The target was a MEDS domain-containing protein from the archaeal phylum Nitrososphaerota. Its site was a largely hydrophobic helical surface, with acidic residues near both ends and a short loop alongside. The design was a helical minibinder of 75 residues.

Target sequence: MLVMISSDFKQSLAISRLCDDILESNERIFFVSSINYNGRVFESRSRNDSVLTKLSKSETEMFFMQRTLQTSLSKEFDDIVGPLNFITVQRETFLELIFPYTEGLILVVCDLDVVPNYLAKRILFVLRDFDWASKNSQIYNA

Starting binder: PTEEEREQALDDALNAARQQFPDALERILEKHGLTPDNFGELLKNPDLQRDVAQAFADLFQSFTDDFREIVRAHQ

Modelled complex:
């Protein structure tokens, strides 16, 4: 018991690897963040200095809270029109992709040059594999 | 407030928004005469689309104003 690695620690490592894998999967991605269901950043990775690093702590908190709320409200329709796969937010300077997954949501920020649906399909594949592995390892958390 | 108390207040506000949204959305649809049986009228009427979208935007803003008040109170 005392020497056992906690289930929280194992899940933290898995989420950290997920964020690393997503960031390294495409050179056009410059920010990846795991955001839990309460809107707080659990893990983040950045390739370079981004606009998001210029936000104050309060602005960052509002930014992530708003995306968490938006995703939650959008998922209200899952039983009617089908499960939400992702949300795209296109700004003049960058593209955001927002993915619900088992632990909350993943925010990906990338260059406008990216074809959103192509990148999103690749990330969805990675996330579905992560969700499947998490379900099959639920006994580690019990 | 401590950082932990502030985080709990944000959690509570987010969960309150999640709990309130289904009924609030239903009230918006009812106010505009929309039901599951006639939802197709929304697709046919641009003025109705605009009014419903604005009501949803106002609801979303109300929830995020709750977040903003909590964030400000920490300062």
């Amino acid at each position: 018991m005392l020497v056992m690695i906690s289930s929280d620690f194992k899940q933290s490592l898995a989420i950290s690897r997920l964020c690393d894998d997503i960031l390294e999967s495409n050179e056009r991605i410059f920010f990846v963040s795991s955001i839990n269901y309460n809107g707080r950043v659990f893990e983040s990775r950045s390739r370079n200095d981004s606009v998001l690093t210029k936000l104050s702590k309060s602005e960052t908190e509002m930014f992530f809270m708003q995306r968490t709320l938006q995703t939650s409200l959008s998922k209200e329709f899952d039983d009617i029109v089908g499960p939400l796969n992702f949300i795209t937010v296109q700004r003049e300077t960058f593209l955001e992709l927002i993915f619900p997954y088992t632990e909350g949501l993943i925010l990906v920020v990338c260059d406008l040059d990216v074809v959103p649906n192509y990148l999103a399909k690749r990330i969805l594949f990675v996330l579905r594999d992560f969700d499947w592995a998490s379900k099959n390892s639920q006994i580690y958390n019990a | 407030p401590t950082e932990e108390e502030r985080e709990q207040a944000l959690d509570d506000a987010l969960n309150a928004a999640r709990q309130q949204f289904p009924d609030a959305l239903e009230r918006i649809l009812e106010k505009h005469g929309l039901t599951p049986d006639n939802f197709g009228e929304l697709l046919k009427n641009p003025d109705l689309q605009r009014d419903v979208a604005q009501a949803f935007a106002d609801l979303f803003q109300s929830f995020t104003d709750d977040f903003r008040e909590i964030v400000r109170a920490h300062q």

The target's Met62, Met65, Leu69, Leu73 and Phe77 formed a nonpolar strip, flanked by Glu61 at one end and by Glu76 and Asp79 at the other. The loop ran from Tyr37 to Arg40. Every structure and binding outcome here came from computation, not experiment. Each variant was compared with its parent, the best design up to that point.

## Variant 1: F39R

Phe39, in the binder's second helix, had no persistent contact with the target. With arginine in its place, predicted affinity was much higher, and this variant became the parent. Arg39 lay against the target's Ile80, and its positive charge probably suited the acidic surroundings of Glu76 and Asp79.

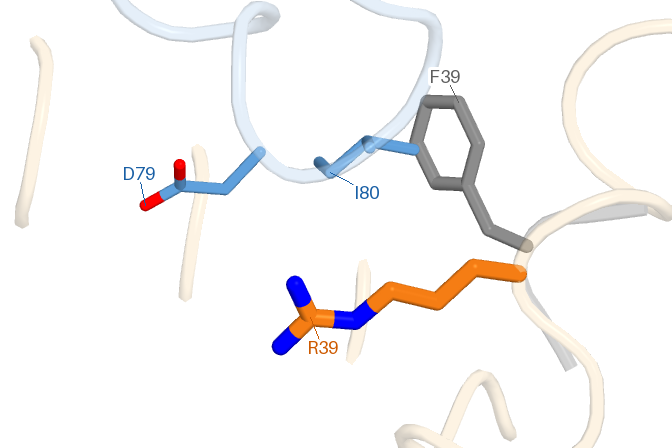
F39R near target Asp79 and Ile80, with the old binder overlaid on the new pose (old side chain gray, new orange, target residues blue). Here and below, any dashes link polar atoms that lie close in one sampled model; the text goes by what most predictions agree on, which may be fewer bonds.

## Variant 2: F21N

Asparagine replaced the first helix's Phe21, whose ring rested on the target's Leu73, Glu76 and Phe77. Computed binding went down sharply. No reliable pose emerged, so new contacts could not be read, but a small polar amide is a plausible misfit for a patch that had been covered by an aromatic ring.

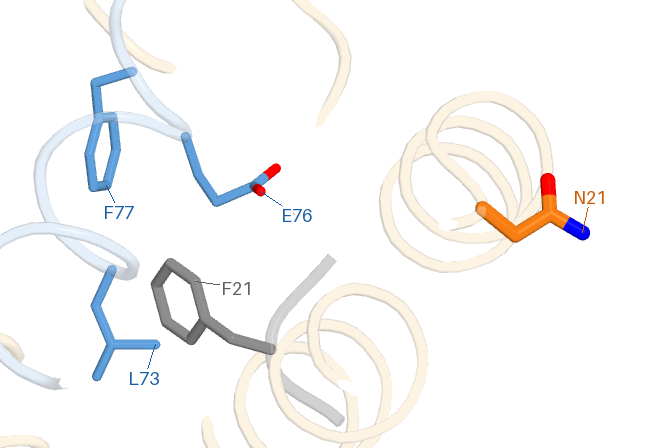
F21N overlaid on the parent's pose, beside target Leu73, Glu76 and Phe77.

## Variant 3: D11A

The binder's Asp11 formed a salt bridge with Arg40 in the target loop. Trimming it to alanine was predicted to be tolerated, and the parent was kept. Ala11 touched the target's Asn38 instead. The bridge apparently contributed little, as is common where water competes for charged groups.

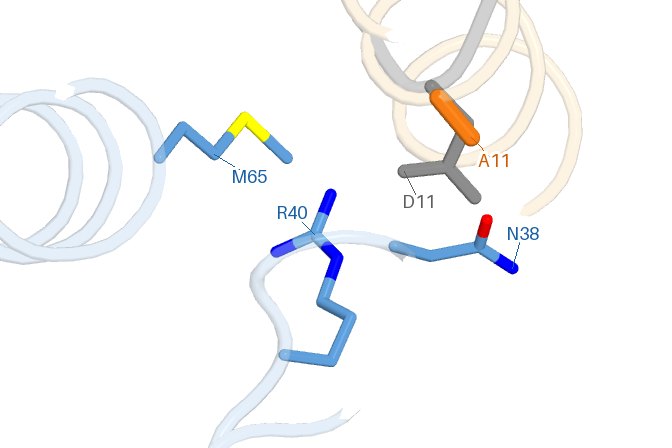
D11A with target Asn38, Arg40 and Met65.

## Variant 4: P22K+F63M

Two binder residues changed together: Pro22, which touched the target's Glu76, and Phe63, which reached from the third helix to Met65, Gln66 and Leu69. The calculation strongly disfavored the pair. Lys22 and Met63 kept the same partners, so those contacts did not explain the drop. A flexible methionine may have filled the space less well than a ring, although neither substitution was tested alone.

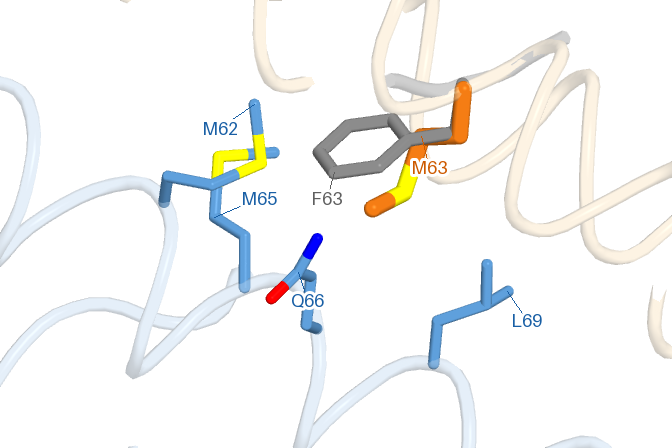
F63M among target Met62, Met65, Gln66 and Leu69.

## Variant 5: R6D

Early in the binder's first helix, Arg6 made a salt bridge with the target's Glu61 while lying near the like-charged Lys57. Reversing its charge was expected to hurt. Asp6 held no lasting contact, and the likely cost was the lost pairing with Glu61, which a short acidic side chain could not supply.

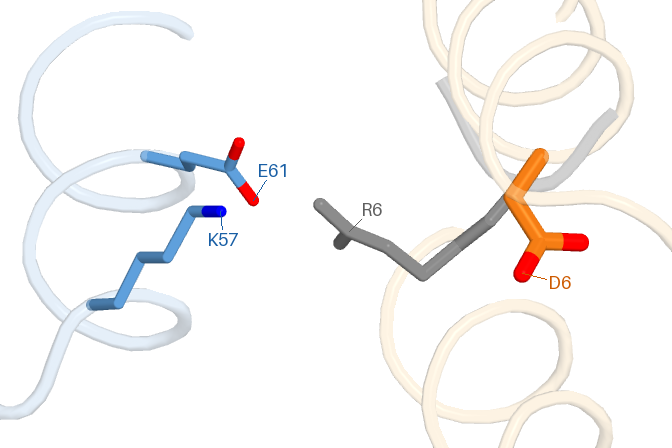
R6D near target Lys57 and Glu61.

## Variant 6: P22R+L42F

The binder's Pro22, beside target Glu76, became arginine, while Leu42, which met target Phe77 and Ile80 from the second helix, became phenylalanine. Predicted affinity was about the same, and neither was carried forward. Arg22 added a salt bridge to Glu76, and Phe42 lay against Phe77 and Val81. The binder's Phe56 and Leu59 lost their target contacts, perhaps offsetting the gains.

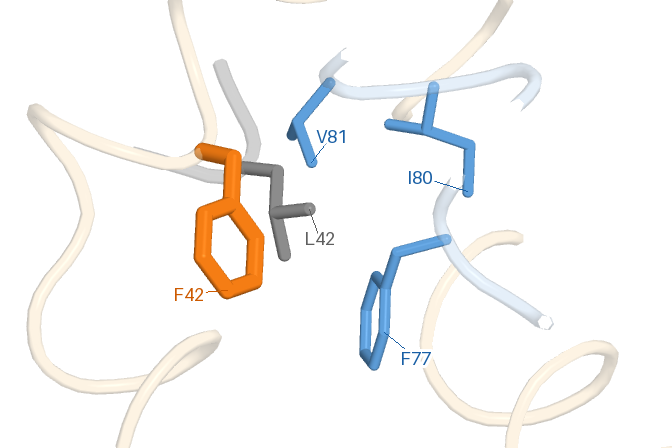
L42F with target Phe77, Ile80 and Val81.

## Variant 7: R39K

Lysine took the place of the binder's Arg39, which leaned on the target's Ile80. Computed binding held level, and arginine stayed. Lys39 retained that contact, formed salt bridges with Glu76 and Asp79, and hydrogen-bonded to the Glu76 backbone. Either long, positive side chain seemed able to serve this end of the site.

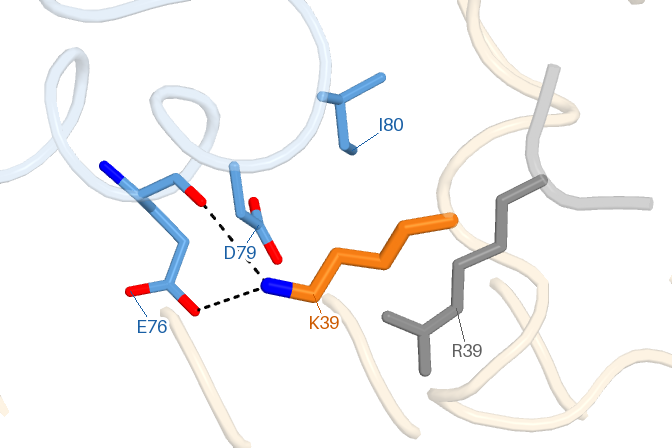
R39K near target Glu76, Asp79 and Ile80, with the old binder overlaid on the new pose.

## Variant 8: N15L

The binder's Asn15 only grazed Asn38 of the target loop. The calculation was indifferent to leucine here, leaving the parent in place. Leu15 found no stable partner, so its added hydrophobic surface presumably went unused.

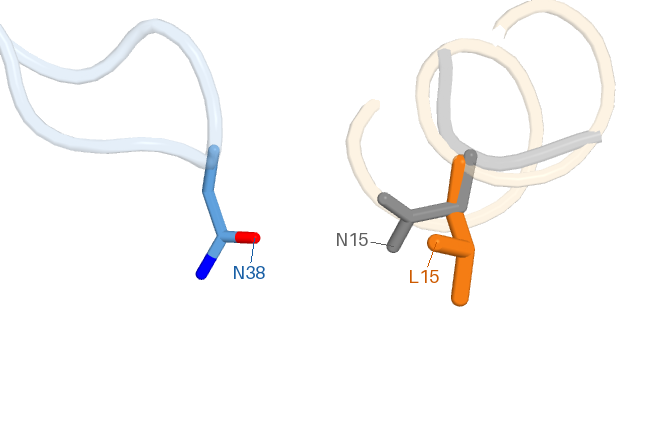
N15L beside target Asn38.

## Variant 9: P22V+F67Y

Valine replaced the binder's Pro22, next to target Glu76, and tyrosine replaced Phe67, which sat among target Ser58, Glu61, Met62 and Met65. The combination was predicted to be severely damaging. Val22 still touched Glu76, and Tyr67 added hydrogen bonds to Ser58 and Glu61. These may not have repaid the cost of taking a hydroxyl out of water, but the loss of proline could also have mattered, as could a lost salt bridge between binder Glu3 and target Lys57.

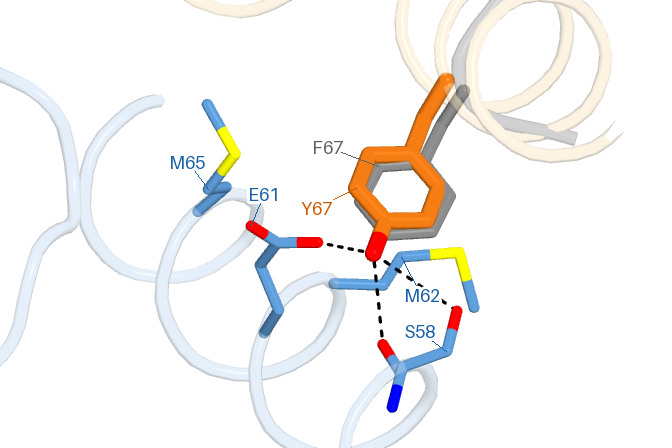
F67Y among target Ser58, Glu61, Met62 and Met65.

## Variant 10: E7Q+F21V

The binder's Glu7, against target Arg40 and close to the like-charged Glu61, became glutamine. Phe21, over target Leu73, Glu76 and Phe77, became valine. Predicted affinity was lower. Gln7 preserved the packing and backbone hydrogen bond with Arg40, whereas Val21 no longer reached Phe77. The smaller side chain at 21 was the likelier cause, though the pairing left this unproven.

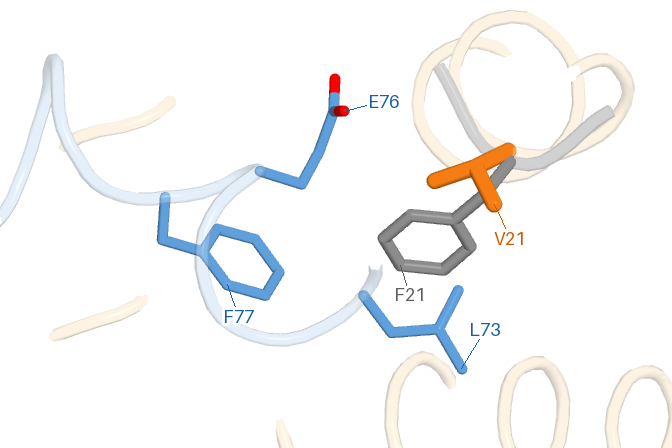
F21V with target Leu73, Glu76 and Phe77.

## Variant 11: E7R

Here the binder's Glu7, with its backbone hydrogen bond to target Arg40, was changed alone to arginine. The reversal was expected neither to help nor to hurt, and it was not retained. Arg7 kept the bond and the packing despite lying near a like charge, suggesting that this contact depended little on side-chain charge.

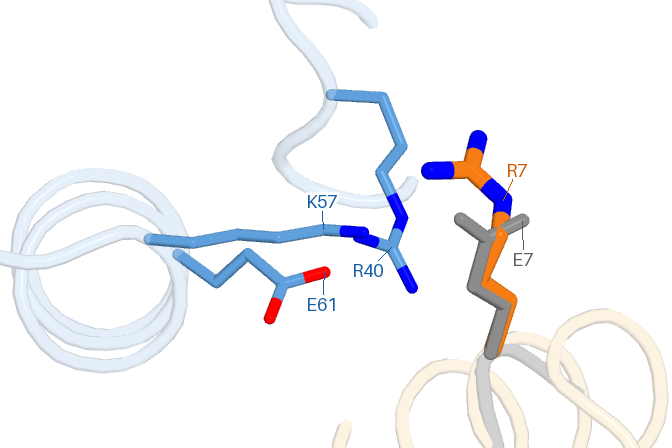
E7R near target Arg40, Lys57 and Glu61.

## Variant 12: F60T+F67I

Two rings on the binder's third helix were replaced. Phe60 had covered the target's Gln66, Leu69, Gln70 and Leu73, and Phe67 had met Ser58, Glu61, Met62 and Met65. Computed binding went down. Thr60 merely brushed Leu69 and Leu73, while Ile67 held only the methionines. Thinner coverage of the nonpolar strip probably explained the loss, with each substitution's share unknown.

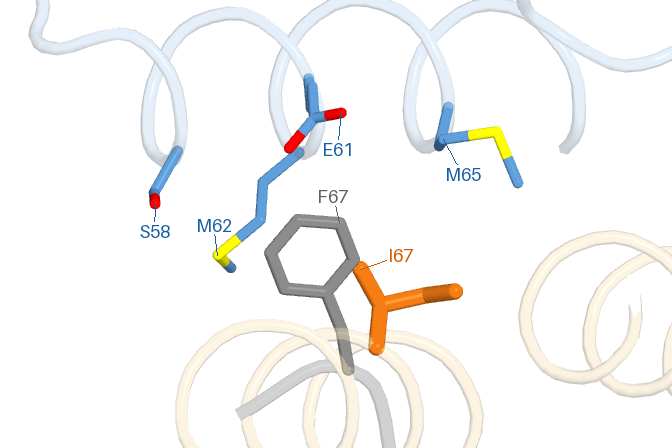
F67I among target Ser58, Glu61, Met62 and Met65.

## Variant 13: F21N+R39L

Asparagine replaced the binder's Phe21, on target Leu73, Glu76 and Phe77, and leucine replaced Arg39, on Ile80. This variant was heavily disfavored by the calculation and could not be placed on the target with confidence. F21N alone had done the same, so the effect of leucine at 39 could not be judged.

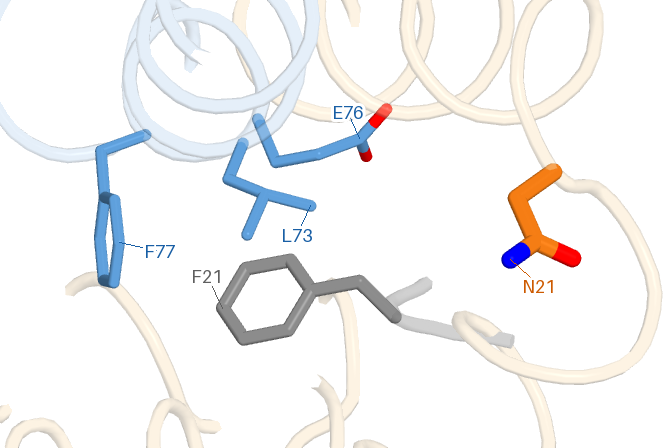
F21N overlaid on the parent's pose, with target Leu73, Glu76 and Phe77.

## Variant 14: D11A+L42F

This pair altered the binder's Asp11, bridged to target Arg40, and Leu42, against target Phe77 and Ile80. Predicted affinity scarcely moved, and the parent remained. Ala11 touched Asn38, and Phe42 met Phe77 and Val81, while the binder's Leu29 picked up Ile80. Since D11A alone had been neutral, position 42 appeared to accept either hydrophobic side chain.

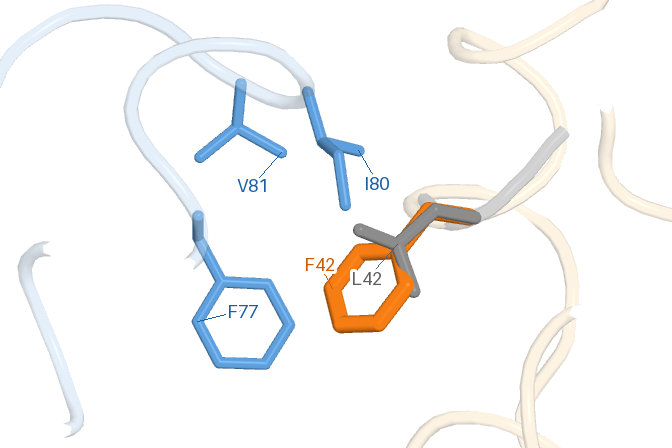
L42F beside target Phe77, Ile80 and Val81.

## Variant 15: F21Y+L59A

The binder's Phe21 and third-helix Leu59 both touched the target's Leu73, and Phe21 also met Glu76 and Phe77. Changing them to tyrosine and alanine was predicted to be advantageous, and this variant became the parent. Tyr21 lay on Leu73 and Glu76, while Ala59 only skimmed Leu69 and Leu73. Elsewhere, the binder's Leu14 gained contact with Met65, Arg18 a hydrogen bond to Ser72, and Arg39 one to the Glu76 backbone. The binder may have settled more favorably against the site, but neither substitution could be credited separately.

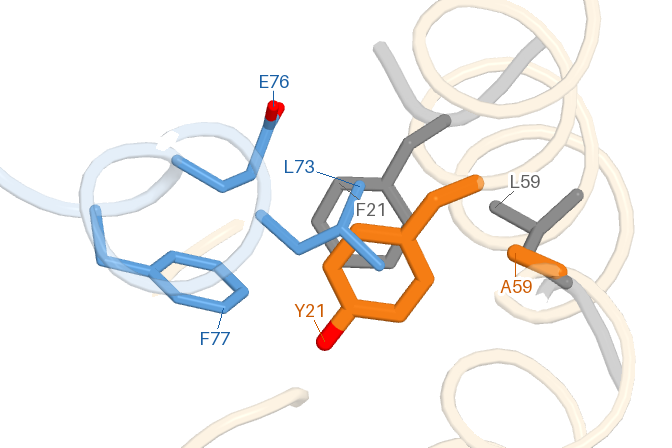
F21Y+L59A with target Leu73, Glu76 and Phe77.

## Variant 16: D11A

In the new parent, the binder's Asp11 touched target Asn38 and formed a salt bridge with Arg40. With alanine there, computed binding was essentially unchanged, and aspartate was kept. Ala11 barely reached Asn38, again suggesting that these side-chain contacts were dispensable.

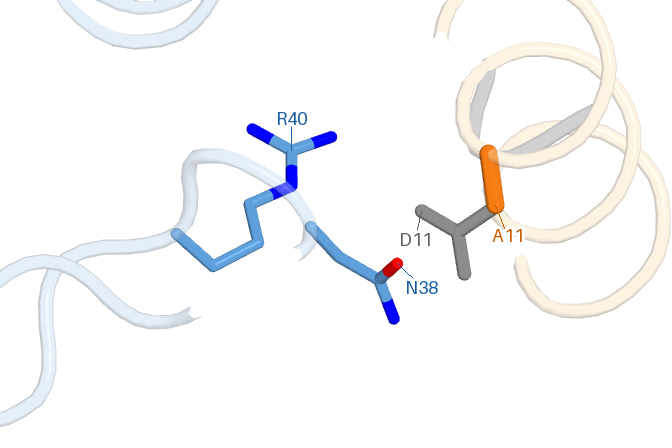
D11A beside target Asn38 and Arg40.

## Variant 17: R39K

The binder's Arg39 now formed salt bridges with target Glu76 and Asp79, hydrogen-bonded to the Glu76 backbone, and lay across Phe77 and Ile80. Lysine was predicted to be tolerated, without displacing the parent. It kept all these partners except Asp79, so a positive charge on a long aliphatic stem seemed sufficient.

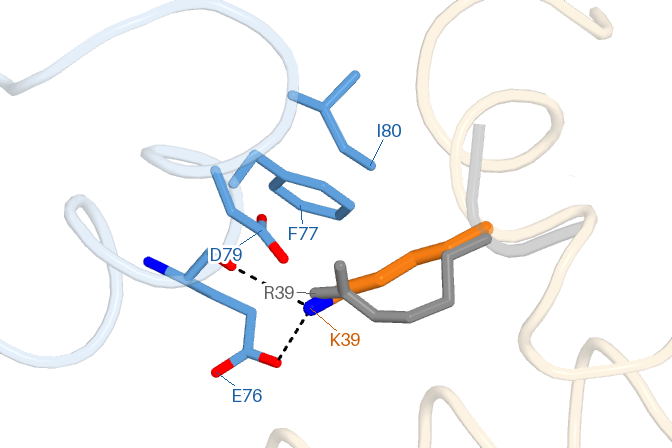
R39K among target Glu76, Phe77, Asp79 and Ile80.

## What the predictions favored

The best design was variant 15, which carried F21Y+F39R+L59A and had a much higher predicted affinity than the start.

Its sequence: PTEEEREQALDDALNAARQQYPDALERILEKHGLTPDNRGELLKNPDLQRDVAQAFADAFQSFTDDFREIVRAHQ

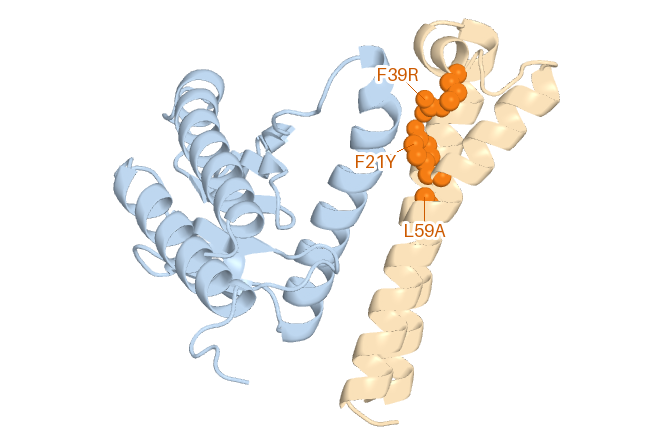
The final complex, with the target pale blue, the binder pale orange, and side chains that differ from the start as orange spheres.

The predictions favored aromatic coverage of the target's nonpolar strip: phenylalanine or tyrosine at binder position 21, over Leu73, and phenylalanine at 60, 63 and 67. Asparagine at 21 was strongly disfavored. Variants with valine at 21, threonine at 60, methionine at 63, or isoleucine or tyrosine at 67 also fared worse, although that evidence came only from paired substitutions. A small residue at 59 was favored in combination with Tyr21.

At the acidic ends of the strip, the calculation preferred long, positive side chains: arginine over aspartate at binder position 6, facing Glu61, and arginine or lysine at 39, facing Glu76 and Asp79. Binder positions 7, 11, 15 and 42 tolerated the changes tried. Extra salt bridges and hydrogen bonds did not reliably raise predicted affinity, and the favored binder kept its rings on the strip with a positive charge at each end.